# Interface edits in a nanobody designed against a Helicobacter marmotae copper resistance protein

Target, the copper resistance protein from Helicobacter marmotae: MCMAFSLSYGFEKVITNKDDFEITLSSPKNFTSGHNSFEVSIKKDHALIKAEGLKVSFIMPEMPGMPKMTENAQLEAKDTKFLGQVSLPHGGTWQIRISFMYQGGEQRARSSIDF

Starting nanobody, numbered sequentially along the chain: QVQLVESGGGLVQPGGSLRLSCAASGSISGFIARGWYRQAPGKQRELVAHIFVTGSTRYADSVKGRFTISRDNAKNTVYLQMNSLKPEDTAVYYCNEFRFLHRGGGGSRRPSTGSWGQGTQVTVSS

Here is the predicted structure of the unmutated complex.
């Protein structure tokens, strides 16, 4: 007797910047405080591209009694995708800042994640 | 609701040590960090140290290397070990916490502090 198993899906966010780059952040698990692993892929004109100098930062804005916090992801290129890891000290709504180089031009995107 | 009580302050000579305690009672929901703050006469309250739910710590530059924040989860207590004390460390020390308060759906979730208590006085003097 065959048993079918559902895979648990976590998180996927698609961001389109002003130059129509489509950045997808995804993970099989929802984000939590502590360590998080995720994947980044970038499309231009419906085709996956390989970006250079990809940076992904998670920012918690300054609040009374708590300084602004910036957590930079560690990224490893794998073919046309990137594997990212970041440790976040707590949950809440984190701002996401993304930058990369493509064909000599700098590209930026902004988003957020709540967990 | 949570109540926080600071203790362990006192008078100490320069170079001495003190250990402050911050005991919590009541329910803690949405907890993200507990911290120590201080306020000297005529000055603004400033952050001294945080310990986050993950165990990560952050310190003000003025105390880094001299102060250590820690916690005992079984006693629901956070400590501030203060070594190599200087007259500039003289202040009332407060404990507070960041946690998420109830918010409506869809908005940004941002932490906020609880109410400030009376604090505990630390005096570093010859």
């Amino acid at each position: 007797m065959c048993m079918a198993f559902s895979l648990s899906y976590g998180f996927e966010k698609v961001i389109t910047n002003k130059d129509d780059f489509e950045i997808t952040l995804s993970s099989p698990k929802n984000f939590t405080s502590g360590h998080n692993s995720f994947e980044v892929s970038i499309k231009k004109d419906h085709a996956l591209i390989k970006a250079e100098g990809l940076k992904v930062s998670f920012i918690m804005p300054e609040m009374p009694g708590m300084p602004k916090m910036t957590e930079n992801a560690q990224l490893e290129a794998k073919d046309t995708k990137f594997l990212g890891q970041v440790s976040l000290p707590h949950g809440g709504t984190w701002q996401i800042r993304i930058s990369f180089m493509y064909q000599g031009g700098e590209q930026r995107a902004r988003s957020s994640i709540d967990f | 609701q949570v109540q926080l009580v600071e203790s362990g302050g006192g008078l100490v000579q320069p170079g001495g040590s003190l250990r402050l305690s911050c005991a919590a009672s009541g329910s803690i929901s949405g907890f993200i960090a507990r911290g120590w703050y201080r306020q000297a006469p005529g000055k603004q309250r400033e952050l001294v140290a945080h310990i986050f739910v993950t165990g990560s710590t952050r310190y003000a530059d003025s105390v880094k290397g001299r102060f250590t924040i820690s916690r005992d989860n079984a006693k629901n207590t956070v400590y501030l070990q203060m070594n190599s004390l200087k007259p500039e460390d003289t202040a009332v020390y407060y404990c507070n916490e960041f946690r998420f308060l109830h918010r409506g759906g869809g908005g940004s979730r941002r932490p906020s502090t609880g109410s400030w208590g009376q604090g505990t006085q630390v005096t570093v003097s010859s």

All structures and verdicts on binding below came from computation rather than experiment.

## A33L+R110L

A33L+R110L underperformed in silico against the starting design, which served as the template until a variant bettered it. Binder Ala33 in CDR1 had grazed target Met66, while Arg110 in CDR3 had rested on target Pro61 and Met63. The variant could not be placed reliably, and neither edit could be singled out.

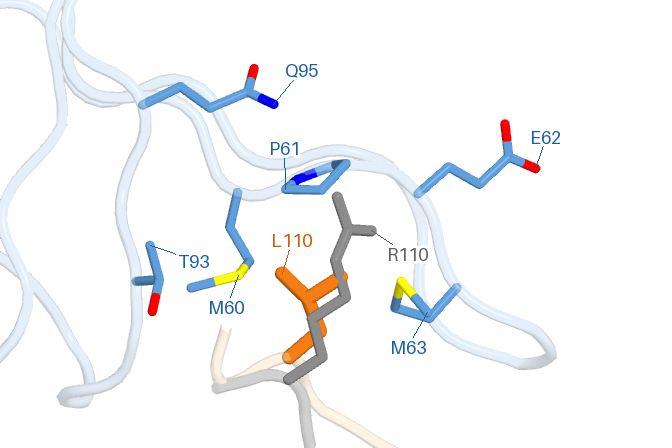
R110L beside target Pro61 and Met63, with the old side chain gray, the new one orange and target residues blue. Throughout, dashed lines are the polar contacts of just the one model drawn; the text follows the consensus of the predictions, so the two can differ.

## R58S

R58S also underperformed in silico. Binder Arg58 in CDR2 had formed a salt bridge with target Glu71. Serine is short and uncharged, so losing that pairing was a plausible cause, although no dependable complex emerged to show it.

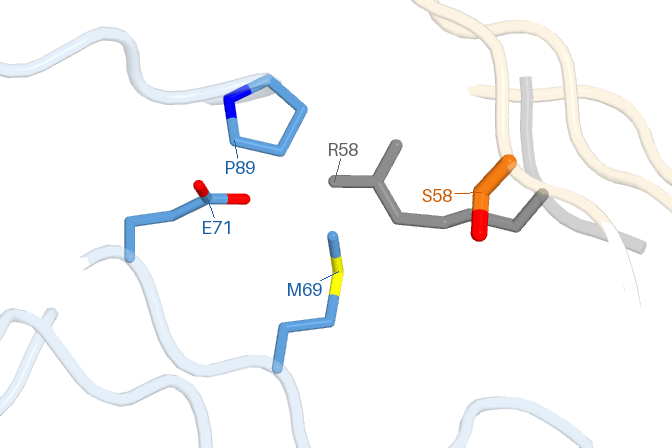
R58S near target Met69, Glu71 and Pro89.

## F98I+R109L

The template outperformed F98I+R109L in silico. In the binder's CDR3, Phe98 had lain against target Gly65 and Met66, while Arg109 had touched target Gly92, hydrogen-bonded to Thr93 and the Phe115 backbone, and paired with Asp114. The edits removed a ring and a charge together, leaving the binding mode uncertain.

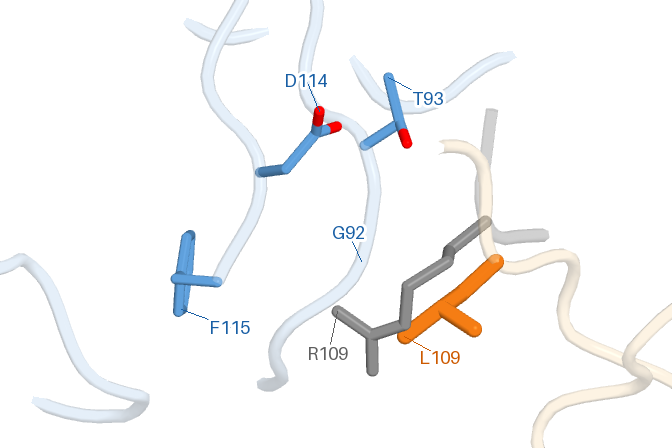
R109L with target Gly92, Thr93, Asp114 and Phe115.

## F52L

In silico, F52L underperformed the template. Binder Phe52 in CDR2 had nestled among target Met66, Met69, Pro89 and His90. Leucine is hydrophobic too, but probably lacked the broad face needed to span them; its own placement was unresolved.

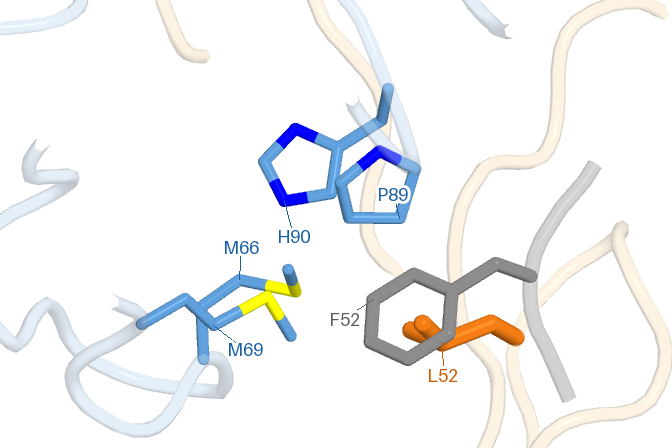
F52L among target Met66, Met69, Pro89 and His90.

## F100N

F100N outperformed the template in silico by a wide margin and replaced it. Binder Phe100 in CDR3 had pressed on target Gly91 and Gly92, whereas Asn100 made no lasting contact. Binder Leu101 took over both glycines, and binder Pro111 reached target Met63. Removing the bulky ring may have let the loop settle more favorably.

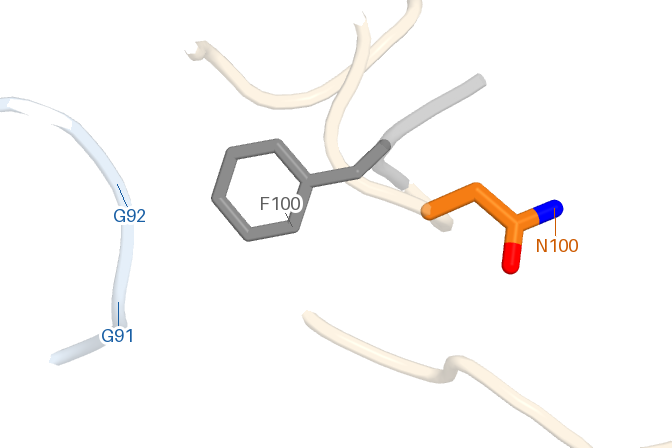
F100N beside target Gly91 and Gly92.

## F98I

Made alone on the new template, F98I underperformed heavily in silico. Binder Ile98 kept target Met66 but lost Gly65, and binder Pro111 gained a contact with that methionine. Glycine leaves its backbone exposed, and a flat ring presumably covered it better than a branched side chain.

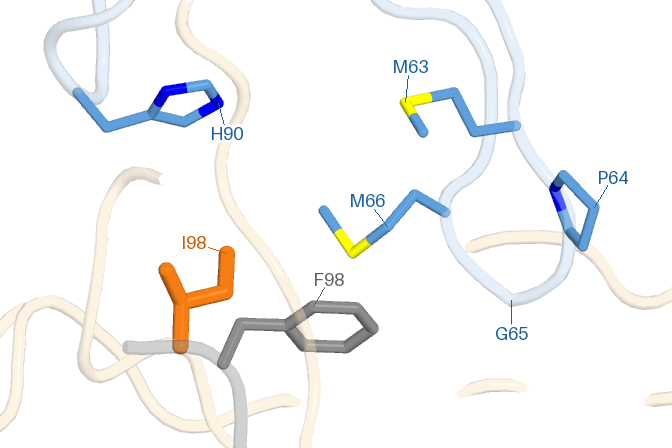
F98I facing target Pro64, Gly65 and Met66.

## S56Y+F98I

S56Y+F98I likewise underperformed greatly in silico. Binder Ser56 in CDR2 had only brushed target Pro89; tyrosine lay along Ser87, Leu88 and Pro89 and hydrogen-bonded to Ser87. Binder Arg58 also gained a hydrogen bond to the target's Pro67 backbone. However, binder Ile98 again missed target Gly65, and binder Pro111 traded target Met63 for Met66. The added contacts apparently could not compensate.

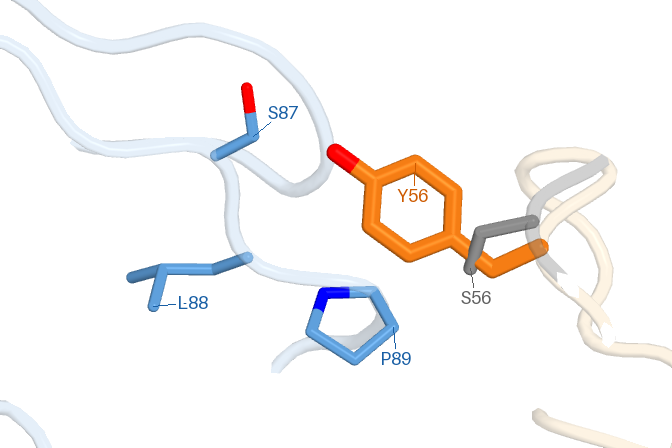
S56Y alongside target Ser87, Leu88 and Pro89.

## F52M

F52M underperformed severely in silico and yielded no trustworthy complex. Flexible methionine, like leucine, failed to substitute for binder Phe52, suggesting that the target's Met66, Met69, Pro89 and His90 favored aromatic shape over hydrophobicity alone.

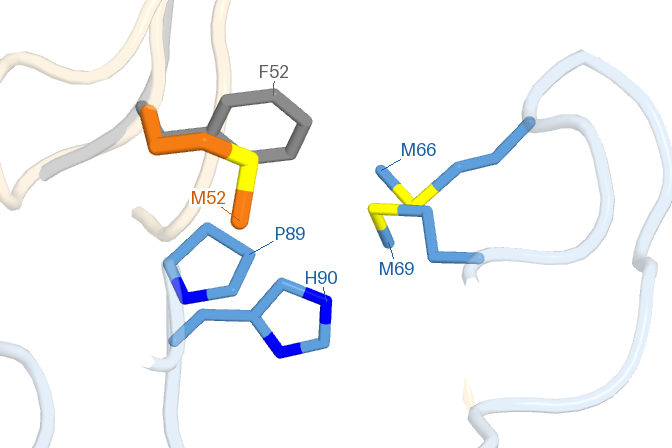
F52M overlaid on the template's pose, with target Met66, Met69, Pro89 and His90.

## F98P

The template far outperformed F98P in silico. Proline removed the ring covering target Gly65 and Met66 and may also have strained the binder's backbone, though the variant's position was too uncertain to tell.

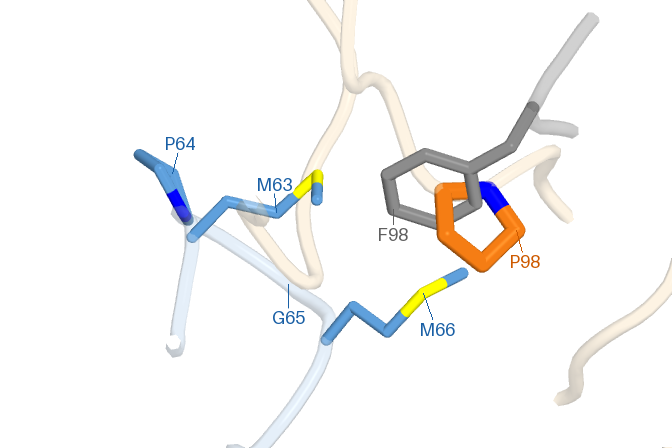
F98P superimposed on the template's pose, near target Gly65 and Met66.

## F98S

F98S, too, underperformed by a large margin in silico, with no reliable placement. Small, polar serine could presumably replace little of the nonpolar surface that binder Phe98 had offered target Gly65 and Met66.

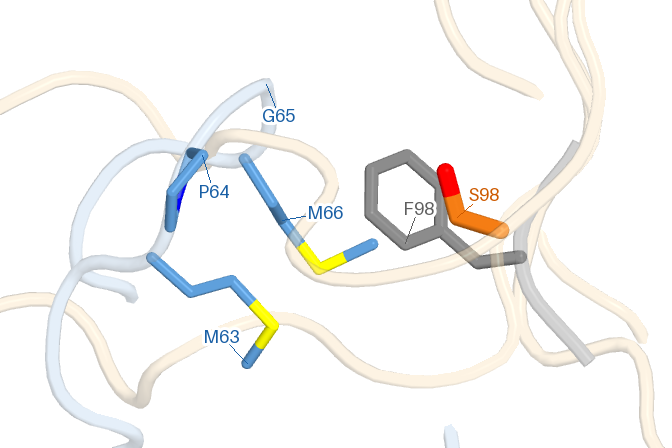
F98S laid onto the template's pose, near target Gly65 and Met66.

## R110V+T113L

R110V+T113L outperformed the template in silico, and both CDR3 edits were carried forward. Binder Arg110 had by then touched target Met63 and hydrogen-bonded to the Glu62 backbone; valine gave up that bond and met both Met60 and Met63. Binder Leu113 reached target Pro64, whereas threonine had made no stable contact. Nonpolar side chains seemed to suit this methionine-rich stretch, but neither edit was tested alone.

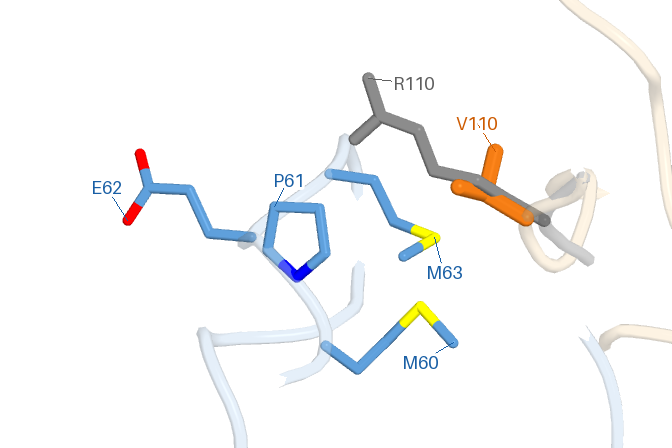
R110V with target Met60, Pro61, Glu62 and Met63.

## I32S

Against the updated template, I32S underperformed sharply in silico. Both side chains at this CDR1 position touched target His90, and binder Arg109 even gained contact with target Gly92. The contacts therefore did not explain the result, although serine offers less nonpolar surface.

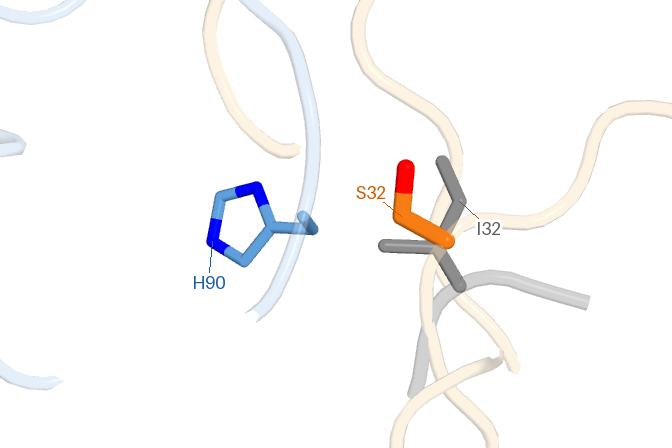
I32S next to target His90.

## P111F

P111F greatly underperformed the template in silico. Binder Pro111 in CDR3 had fitted among target Met60, Met63, Met66 and His90, whereas phenylalanine reached only Met63 and Gly92. Binder His50 lost its hydrogen bond to the target's Gly65 backbone, and binder Leu101 left target Gly91 and Gly92. Greater bulk or lost rigidity probably disturbed the surrounding interface.

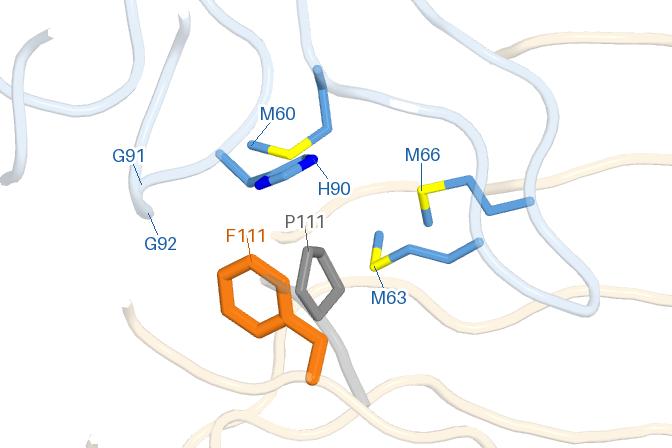
P111F amid target Met60, Met63, Met66, His90 and Gly92.

## R58L+V110M

In silico, R58L+V110M underperformed by a wide margin. Binder Leu58 touched target Pro67 but could not retain the salt bridge to Glu71, while binder Met110 added target Pro61 to Met60 and Met63. The earlier R58S result pointed to the lost charge, though the methionine may have contributed.

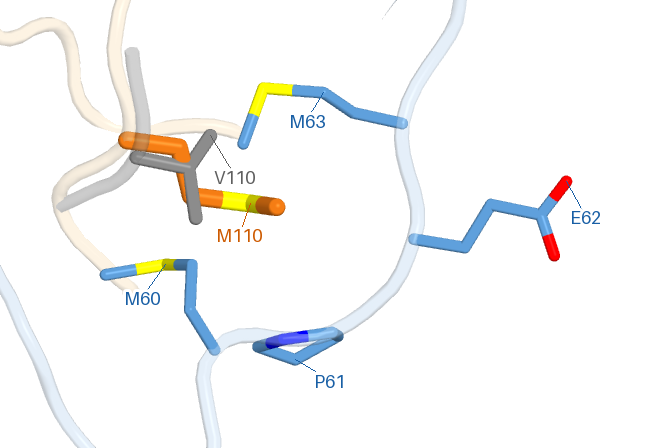
V110M beside target Met60, Pro61 and Met63.

## F31S+R109P

F31S+R109P underperformed heavily in silico, and its binding mode was unresolved. Binder Phe31 in CDR1 had made no consistent contact, but binder Arg109 had engaged target Thr93, Asp114 and Phe115. Proline lacks both a charge and a backbone amide hydrogen, making it the likelier, though unproven, cause.

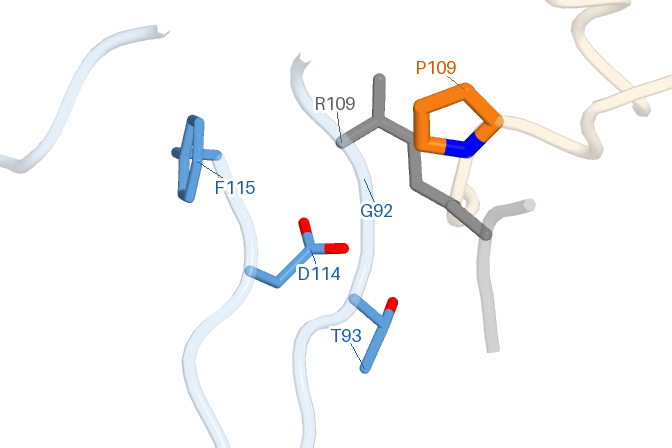
R109P overlaid on the template's pose, with target Thr93, Asp114 and Phe115.

## I32D+S108R

The template outperformed I32D+S108R by far in silico. Binder Ile32 had leaned on target His90, and Ser108 in CDR3 on target Thr93. Partly burying a charge at either site could have been costly, but no credible complex was available to distinguish them.

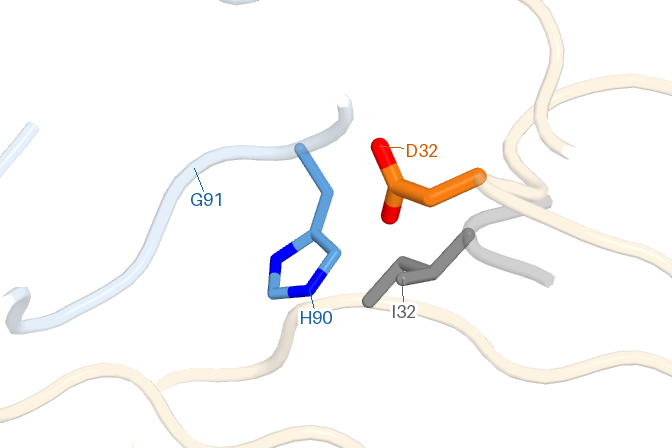
I32D near target His90 and Gly91.

## N100L

N100L outperformed the template in silico and was retained. Binder Leu100 took target Gly91 and Gly92 back from binder Leu101, while binder Arg109 gained target Gly92 and binder Pro111 lost target Met63. Leucine may have covered the glycines without the crowding of the original phenylalanine, although the two were never compared directly.

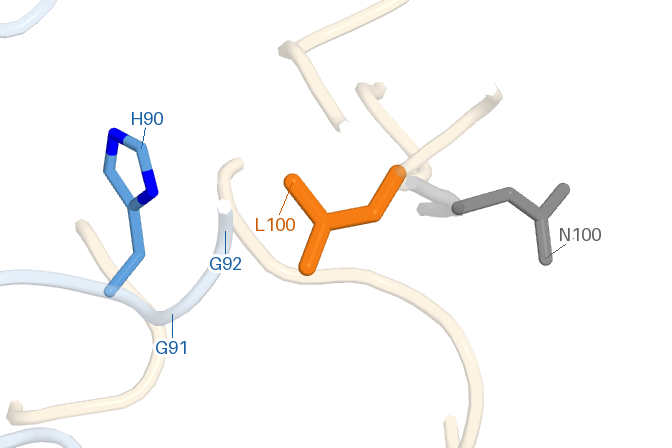
N100L with target His90, Gly91 and Gly92.

## R109Q

R109Q underperformed this template in silico. Binder Gln109 still touched target Gly92 and kept its backbone hydrogen bonds to Thr93, but lost the Asp114 salt bridge and the bond to the Phe115 backbone. Binder Pro111 also left target His90. Arginine's long, charged side chain thus appeared to matter beyond its backbone.

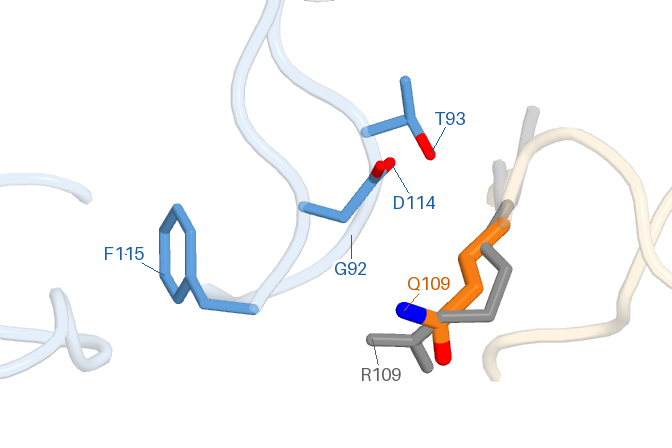
R109Q facing target Gly92, Thr93, Asp114 and Phe115.

## F100L+R110V+T113L

The best design carried these net edits and far outperformed the starting nanobody in silico, with a confidently predicted interface.

Final sequence: QVQLVESGGGLVQPGGSLRLSCAASGSISGFIARGWYRQAPGKQRELVAHIFVTGSTRYADSVKGRFTISRDNAKNTVYLQMNSLKPEDTAVYYCNEFRLLHRGGGGSRVPSLGSWGQGTQVTVSS

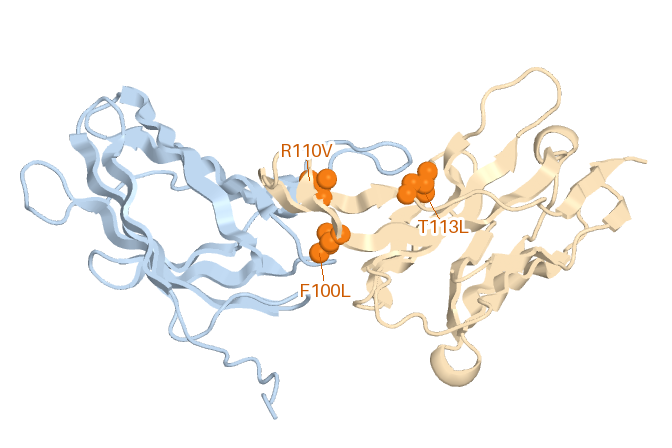
The whole final complex, with the target pale blue, the binder pale orange and side chains differing from the start as orange spheres.

## What the predictions favored

The predictions favored aromatic rings at binder positions 52 and 98, both against target Met66, with Phe52 extending to target Met69, Pro89 and His90 and Phe98 covering target Gly65. They also favored arginines at binder positions 58 and 109, paired with target Glu71 and Asp114, and nonpolar binder Ile32 against target His90. Binder Tyr37, His50 and Thr54 hydrogen-bonded to the target backbone but were never varied.

Elsewhere in CDR3, modestly sized nonpolar residues fared best: binder Leu100 on target Gly91 and Gly92, Pro111 among target Met60, Met66 and His90, and Val110 on target Met63. The valine was supported only jointly with binder Leu113, whose contact did not persist in the final model.

The edits to avoid, by these predictions, were those that removed the ring at binder position 52 or 98, broke either salt bridge, made position 32 polar, or put a bulky ring at 111. Extra contacts nearby did not rescue variants that had lost one of these anchors.